# Editing a minibinder against a Nitrospinota carbonic anhydrase

The target is a carbonic anhydrase from Nitrospinota, possibly just one domain of it: MQRLIWITIFLMTFSLPAWAQESLDNAYCSDYHSARVKIVSDSSARKLTEASMTASGRSVIRINLGQLNELSNNARSFAVNFSCGRLVLGHLVKGAEDIYDHYDQVGNADCWAAGKLFYSGRIDKNGVTALEEEINQLNREQWSHFPGPVRVVALNDTCELKPLN

The starting binder is a 70-residue miniprotein: MLSPQKRRYHELRARIAALAAADEVDPEALAEVREDAKEALNEPHDDTDPDYFDFVRAVMGQPELLRRAR

Computed backbone of the complex, before any changes:
């Protein structure tokens, strides 16, 4: 039957939407070995973003752009940078000793993501507060698609973000 | 009717609230709550369970408890 030929041709035309490419161009990430992180669109992924490593040890961020479209651009950028922060900080290589160590790693990745947005000038102090409020108001369904475990994000209290003037 | 897991979530939330409201935190009571919460967090669970959701946020909404674990 000839349907296999048509399936193959359909797969060869895959490309990212323009708004997805814009997001990826702004989400530069290098891991803890200074290697460029590969960003992959995956419409079957449960999470908006998720950091992982291939069997060969290459760092990857999987992005499902169909998730959490109702979030602000800053929250979506935070989610991408959270996954990057996990890779930059080596969490997937180190692993966690227990669940509390895992949540500590998650908190450190939150601060890395907030710092990336704050020190790059994408958000100011008021923007950090708005971002924290938006994430902490996510409901149960939204958390199932947001990167990392269900948590309370405390960016202002824990990340020591100081204006550079 | 609440399952044993859901009852543990509610009981742990109450113990966390009592520690957070105390003028002086009893170190032994804190250590017990931290270990019991750790066991409950490690159990298989439904990510969409509202009792799980509220429990995790109660644990994570008490930074003083988390910082003492570190």
């Amino acid at each position: 039957m000839q349907r296999l030929i048509w399936i193959t041709i359909f797969l060869m035309t895959f490309s990212l939407p323009a708004w997805a490419q814009e997001s990826l161009d702004n989400a530069y990430c290098s891991d803890y070995h200074s290697a460029r992180v590969k960003i992959v669109s995956d419409s079957s992924a449960r999470k908006l973003t998720e950091a992982s490593m291939t069997a060969s040890g290459r760092s990857v961020i999987r992005i499902n752009l169909g998730q959490l479209n109702e979030l602000s651009n800053n929250a979506r950028s935070f989610a991408v940078n959270f996954s990057c922060g996990r890779l930059v900080l080596g969490h997937l290589v180190k692993g966690a000793e227990d669940i509390y160590d895992h949540y500590d790693q998650v908190g450190n990745a939150d601060c890395w993501a907030a710092g990336k947005l704050f020190y790059s000038g994408r958000i100011d102090k008021n923007g950090v507060t708005a971002l924290e409020e938006e994430i902490n108001q996510l409901n149960r369904e939204q958390w199932s698609h947001f990167p990392g475990p269900v948590r309370v994000v405390a960016l202002n209290d824990t990340c020591e973000l100081k204006p550079l003037n | 009717m609440l399952s044993p897991q859901k009852r543990r979530y509610h009981e742990l939330r109450a113990r966390i609230a009592a520690l957070a409201a105390a003028d002086e935190v009893d170190p032994e009571a804190l250590a017990e709550v931290r270990e019991d919460a750790k066991e409950a967090l490690n159990e298989p669970h439904d990510d969409t369970d509202p009792d799980y959701f509220d429990f995790v946020r109660a644990v994570m909404g008490q930074p003083e408890l988390l910082r003492r674990a570190r």

The site on the target includes Ile99, Tyr100, Tyr103, Arg140, Glu141, Trp143 and Ser144 in helices, and Arg46, Asp98, Leu138, Asn139, Val150, Arg151 and Val152 in loops. All structures and outcomes here are computed, and none has been measured in the laboratory.

Each design edits the best binder so far, called the template, and is compared with it. The first template is the starting binder, which has no reliable placement on the target.

## Design 1: Asp47 to Met

This edit replaces an acidic residue in a binder loop with a flexible, nonpolar one. With the template's position uncertain, Asp47 has no known partner.

Predicted affinity is about the same. The binder still does not settle on the target, so the edit is dropped.

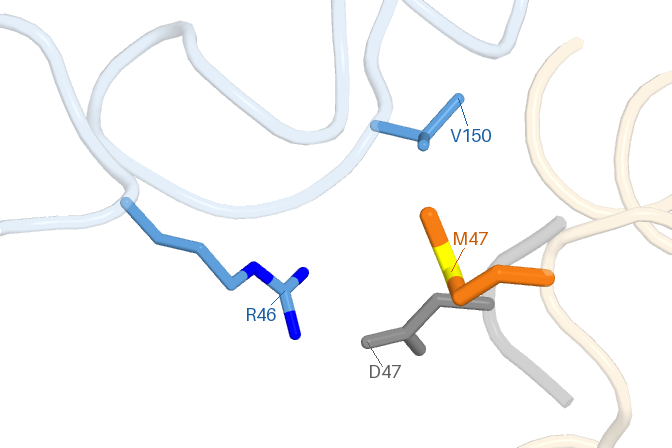
Asp47 to Met with target Arg46 and Val150, showing the old side chain in gray, the new one in orange and target residues in blue. Dashes in these pictures mark polar contacts in a single prediction; the description keeps to bonds found in a majority of the models.

## Design 2: Thr48 to Leu

The next loop residue, small and polar Thr48, becomes a larger hydrophobe. It too has no contacts that can be assigned.

The modelled interface improves, and the binder now takes up a defined position. Leu48 makes a backbone hydrogen bond to target Arg140. Since that bond does not require a leucine side chain, the edit may work by changing the loop's preferred shape. This design becomes the template.

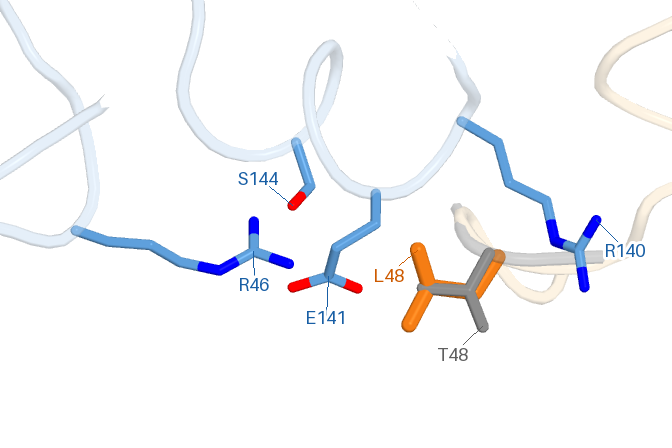
Thr48 to Leu with target Arg46, Arg140, Glu141 and Ser144.

## Design 3: Arg57 to Leu

Arg57, in the binder's third helix, hydrogen-bonds to the backbone of target Asn136 and Arg151 and lies against Val150 and Val152. Leucine offers nonpolar surface without the polar tip.

The modelled interaction gets much weaker, and the binder loses its defined position. This template probably depends on arginine's hydrogen bonds to hold it in place. The edit is discarded.

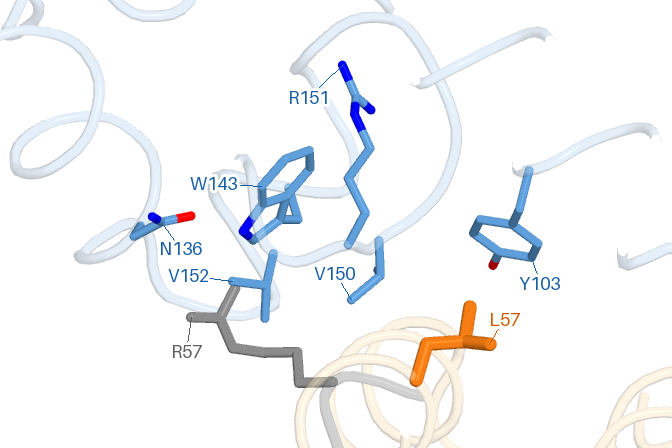
Arg57 to Leu, laid onto the template's pose, with target Asn136, Val150, Arg151 and Val152.

## Design 4: Arg34 to Met and Lys38 to Met

Two positive charges leave the binder's second helix. Both residues touch target Tyr100 and make backbone hydrogen bonds with it, while Lys38 also rests against Asp98 and forms a salt bridge with it.

Predicted affinity is lower. Met34 keeps its hydrogen bond but not its packing, and Met38 touches target Ile99 and Tyr100 without lysine's polar bonds. Binder Leu41 also loses contact with Ile99, and binder Arg57 with Val150. The added nonpolar surface apparently does not repay these losses, though neither edit can be blamed alone. Neither is kept.

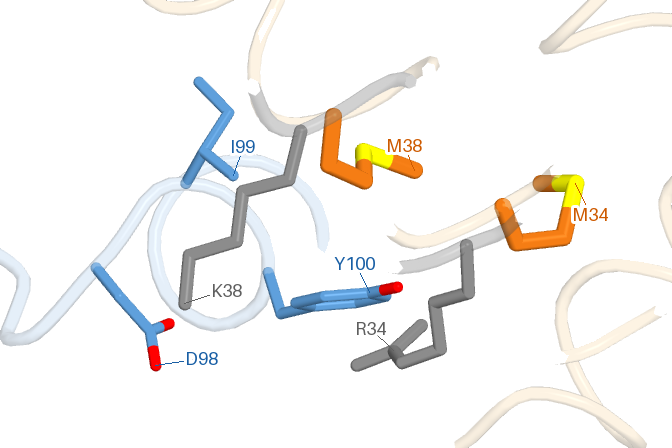
Lys38 to Met and Arg34 to Met with target Asp98, Ile99 and Tyr100.

## Design 5: Ala37 to Glu, Val56 to Tyr and Met60 to Ala

Ala37, in the second helix, only grazes target Tyr100. In the third helix, Val56 sits against target Val150, and Met60 against Tyr103 and Arg151.

The modelled interface deteriorates sharply, leaving no dependable placement. Tyrosine may crowd Val150, alanine may leave a gap where methionine was, and glutamate may put charge in an awkward spot. These effects cannot be separated, and the template stays.

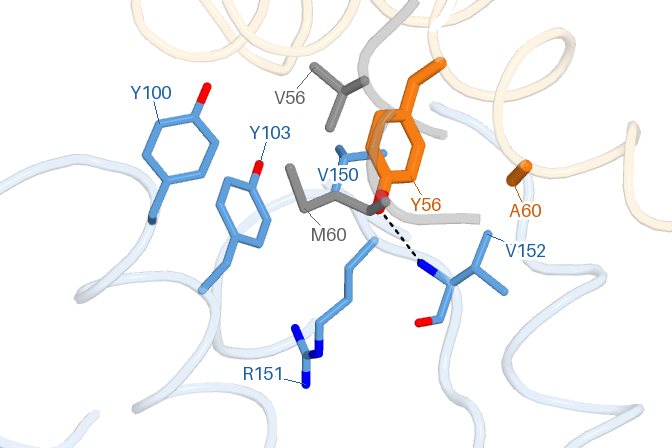
Val56 to Tyr and Met60 to Ala with target Tyr103, Val150 and Arg151.

## Design 6: Leu41 to Phe, Phe53 to Leu and Gly61 to Tyr

Leu41, in the second helix, meets target Ile99. In the third, Phe53 nestles among target Asn139, Arg140, Trp143 and Val150, and Gly61 brushes Val152.

Predicted affinity is far lower, and the binder's position becomes uncertain. Leucine may underfill the space that suits the flat Phe53 ring, or the new rings at 41 and 61 may not fit. All three edits are dropped.

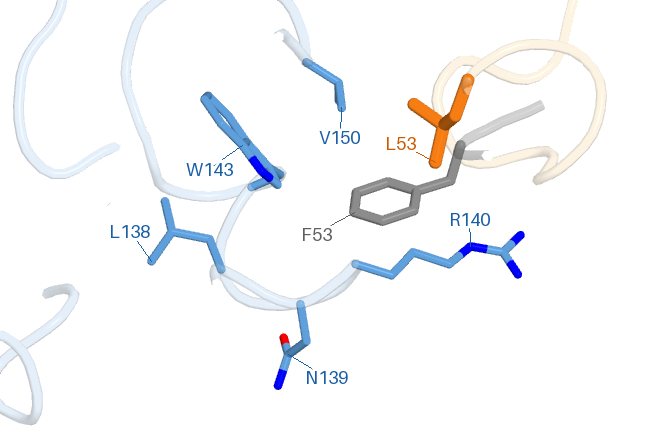
Phe53 to Leu with target Asn139, Arg140, Trp143 and Val150.

## Design 7: Val56 to Ala and Pro63 to Leu

Both edits lie in the third helix, where Val56 touches target Val150 and Pro63 has no lasting partner.

The modelled interaction gets stronger. Ala56 still reaches Val150, and Leu63 lightly touches target Tyr100. Binder Leu41 and Val59 now meet target Tyr103, and binder Arg57 packs against Arg151. Alanine and leucine both suit a helix better than the residues they replace, so the helix may seat more snugly. The pair shares the credit and enters the template.

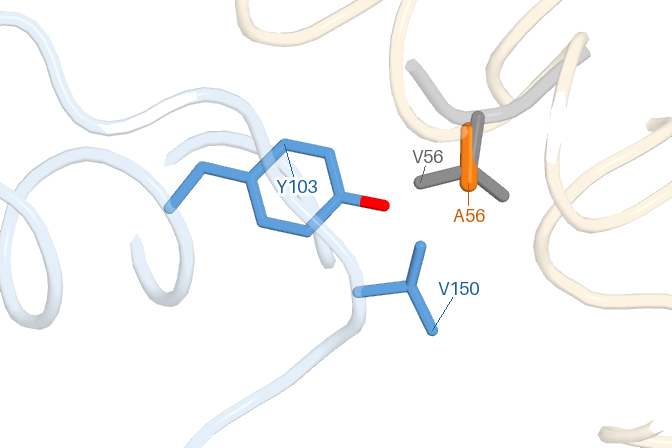
Val56 to Ala with target Tyr103 and Val150.

## Design 8: Arg34 to Tyr, Phe53 to Ile and Leu65 to Phe

Arg34 has its packing and backbone hydrogen bond with target Tyr100. Phe53 occupies its place beside target Trp143, and Leu65, further along the third helix, touches target Ala154.

The modelled interface deteriorates greatly, and no clear pose remains. As in design 6, an aliphatic residue replaces the ring at 53, which suggests that the ring matters. Both designs carry other edits, however, so this remains an inference. The template is unchanged.

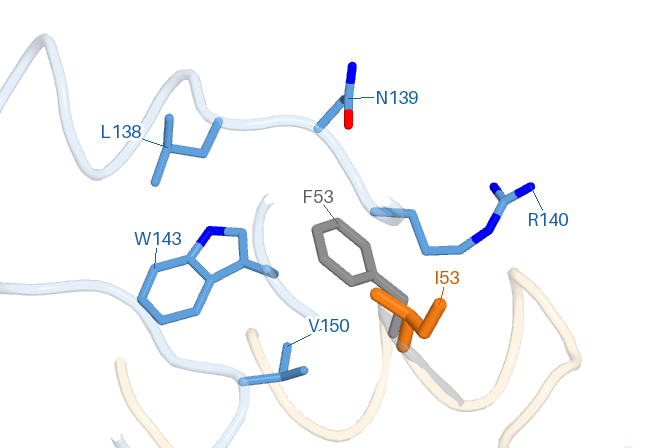
Phe53 to Ile, laid onto the template's pose, with target Asn139, Arg140, Trp143 and Val150.

## Design 9: Asp49 to Ala

Asp49 sits in the binder loop just before the third helix and makes only glancing contact with target Arg140.

Predicted affinity is much lower. Ala49 grazes Arg140 in the same way, so the contacts do not explain the drop. Aspartate often caps the start of a helix by accepting hydrogen bonds from its backbone, and it may do so here. Asp49 stays.

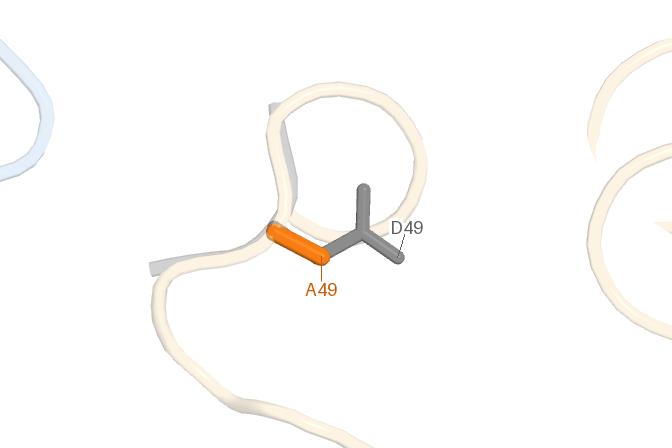
Asp49 to Ala, with no target residue close enough to be drawn.

## Design 10: Arg34 to Leu, Leu63 to Ala and Arg67 to Gln

Arg34 lies against target Tyr100 and shares a backbone hydrogen bond with it, while Leu63 just reaches the same residue. Arg67, late in the third helix, forms a salt bridge with target Asp104.

The modelled interaction gets far weaker, and the binder can no longer be placed reliably. Glutamine cannot form the salt bridge, and the shorter residues at 34 and 63 probably cover Tyr100 less well. Any of these could contribute, and none of the edits is carried forward.

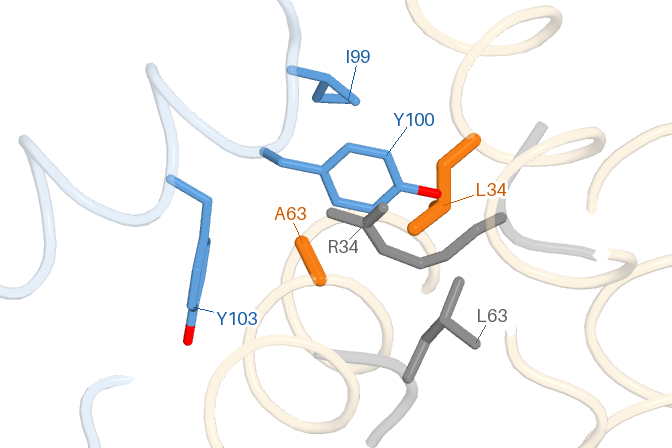
Arg34 to Leu and Leu63 to Ala with target Ile99, Tyr100 and Tyr103.

## Design 11: Arg34 to Tyr

This edit from design 8 now appears alone, putting an aromatic ring where arginine meets target Tyr100.

Predicted affinity is lower. Tyr34 keeps the packing and the backbone hydrogen bond, and binder Asn42 gains contact with target Ile99. However, binder Leu41 and Val59 leave target Tyr103, and binder Arg57 no longer packs against Arg151. Arginine's charge or flexibility may help seat the binder, consistent with every replacement tried at 34. Arg34 is retained.

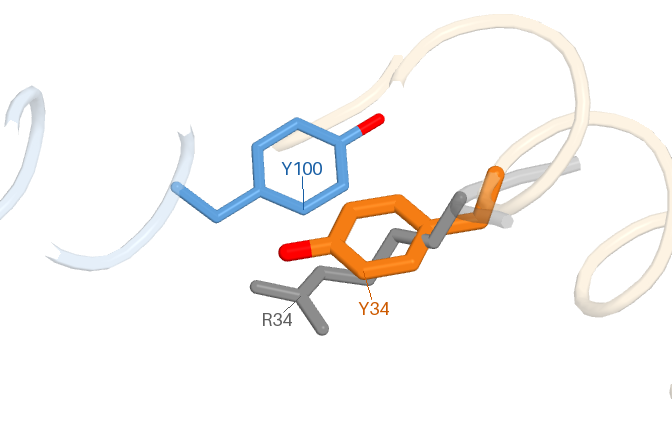
Arg34 to Tyr with target Tyr100.

## Design 12: Arg68 to Trp

Arg68, near the end of the binder's third helix, forms a salt bridge with target Asp104. Tryptophan is bulky and uncharged.

The modelled interface deteriorates. Trp68 rests on target Thr158 instead, and the same contacts with target Tyr103 and Arg151 disappear as in design 11. A charged partner for Asp104 seems more useful here than extra bulk, and the edit is dropped.

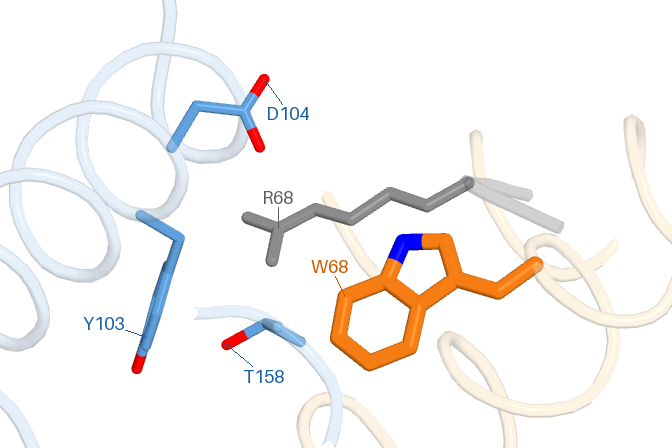
Arg68 to Trp with target Tyr103, Asp104 and Thr158.

## Design 13: Asp47 to Trp and Glu64 to Tyr

Two acidic residues become aromatic. Asp47, in the loop, has no consistent partner. Glu64, in the third helix, touches target Tyr100 but lies near the like charge of target Asp104.

The modelled interaction gets much weaker. Neither new ring finds a stable contact. Binder Leu63 gains target Tyr103 and binder Leu66 gains Tyr100, but the salt bridge from binder Arg68 to Asp104 breaks. A shift of the helix may outweigh any relief from charge repulsion, though the cause could lie with either edit. The template stays.

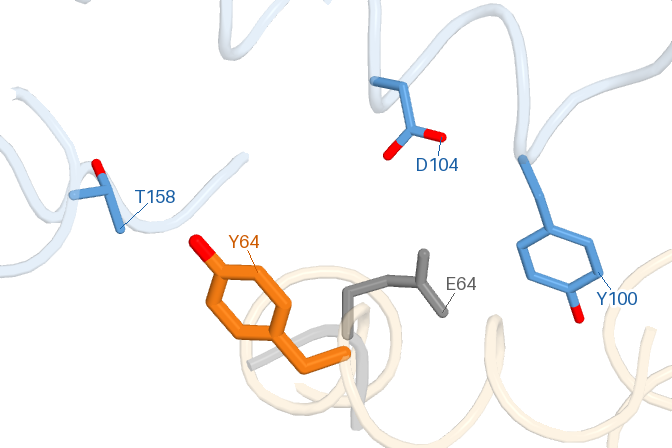
Glu64 to Tyr with target Tyr100, Asp104 and Thr158.

## Design 14: Asn42 to Glu

Asn42, in the binder's second helix, is only just in touch with target Ile99. Glutamate is longer and negatively charged.

Predicted affinity is higher. Glu42 packs against Ile99 and hydrogen-bonds to its backbone, probably because the longer side chain can reach an exposed amide. Binder Leu41 and Val59 lose target Tyr103 again, so that loss need not be decisive. This design becomes the template.

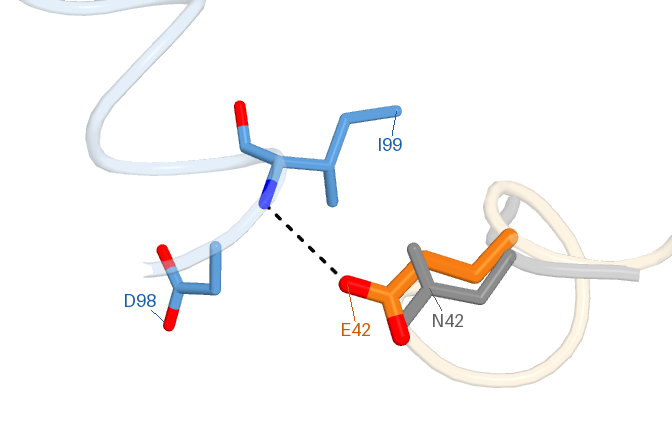
Asn42 to Glu with target Asp98 and Ile99.

## Design 15: Arg57 to His

Arg57 still bonds to the backbone of target Asn136 and Arg151 and lies against Val150 and Val152. Histidine is polar but shorter.

The modelled interface deteriorates. His57 keeps the valine contacts but loses the hydrogen bonds, probably for lack of reach. Binder Leu41 regains target Tyr103, while binder Ala56 parts from Val150. The edit is not kept.

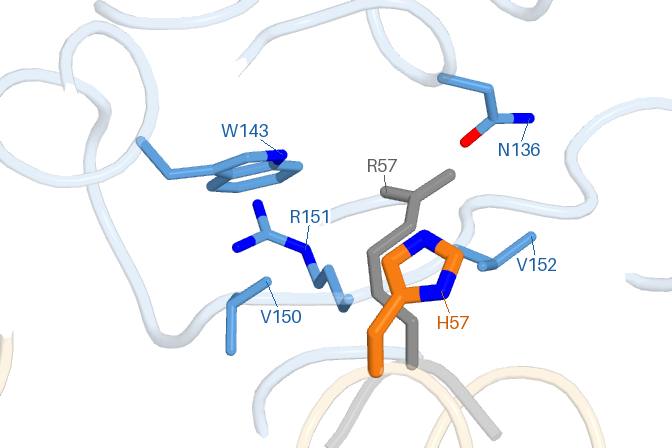
Arg57 to His with target Asn136, Val150, Arg151 and Val152.

## Design 16: Ala37 to Ile, Arg57 to Leu and Gln62 to Tyr

Ala37 skims target Tyr100, and Arg57 has the same hydrogen bonds and valine contacts as before. Gln62, in the third helix, has no regular partner.

The modelled interaction gets stronger. Ile37 still only skims Tyr100, and Leu57 keeps just Val150, but Tyr62 now packs against Tyr100. Binder Leu63 settles on target Tyr100 and Tyr103, and binder Met60 gains Val152. Meanwhile, binder Lys38 loses its salt bridge to Asp98 and its backbone hydrogen bond to Tyr100, and binder Glu64 leaves Tyr100.

The leucine that was so costly in design 3 thus fits into an improved design. Broader nonpolar packing may make arginine's hydrogen bonds dispensable, although no single edit can be credited. All three are kept.

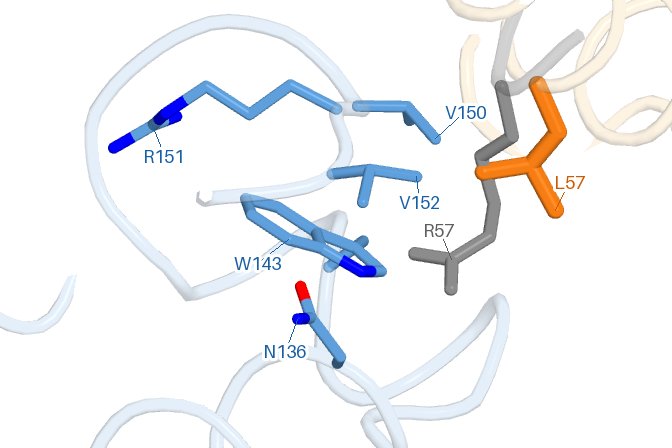
Arg57 to Leu with target Asn136, Val150, Arg151 and Val152.

## What this target wants from a binder

Design 16 is the best overall, with a confidently modelled interface and far higher predicted affinity than the start. It carries Ile37, Glu42, Leu48, Ala56, Leu57, Tyr62 and Leu63: MLSPQKRRYHELRARIAALAAADEVDPEALAEVREDIKEALEEPHDDLDPDYFDFALAVMGYLELLRRAR

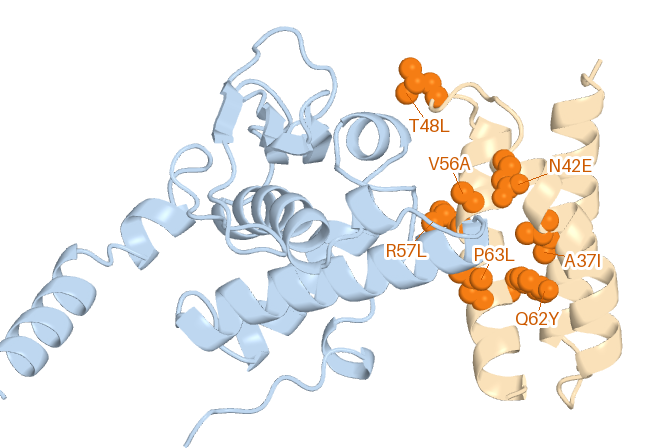
The final complex, with the target in pale blue, the binder in pale orange and side chains that differ from the start as orange spheres.

The predictions favor nonpolar coverage of two target patches. Around Trp143 and Val150, the binder offers an aromatic ring at 53, a small residue at 56 and leucine at 57. Around Ile99, Tyr100 and Tyr103, it offers Leu41, Met60, Tyr62 and Leu63, along with the long side chains of Arg34 and Lys38. Several of these preferences rest on grouped edits and remain tentative.

Polar contacts complete the modelled interface. Binder Glu42 reaches the backbone of target Ile99. In the binder loop, Leu48 makes a backbone hydrogen bond to target Arg140 and touches Glu141, while Asp47 pairs with target Arg46. Binder Pro50 also rests on Arg140.

The predictions argue against replacing binder Arg34, Asp49 or Arg68, and more tentatively against shrinking Phe53 or Met60. They also disfavor adding bulky rings that find no partner. Arginine at 57 appears worth keeping unless packing elsewhere can compensate for its hydrogen bonds.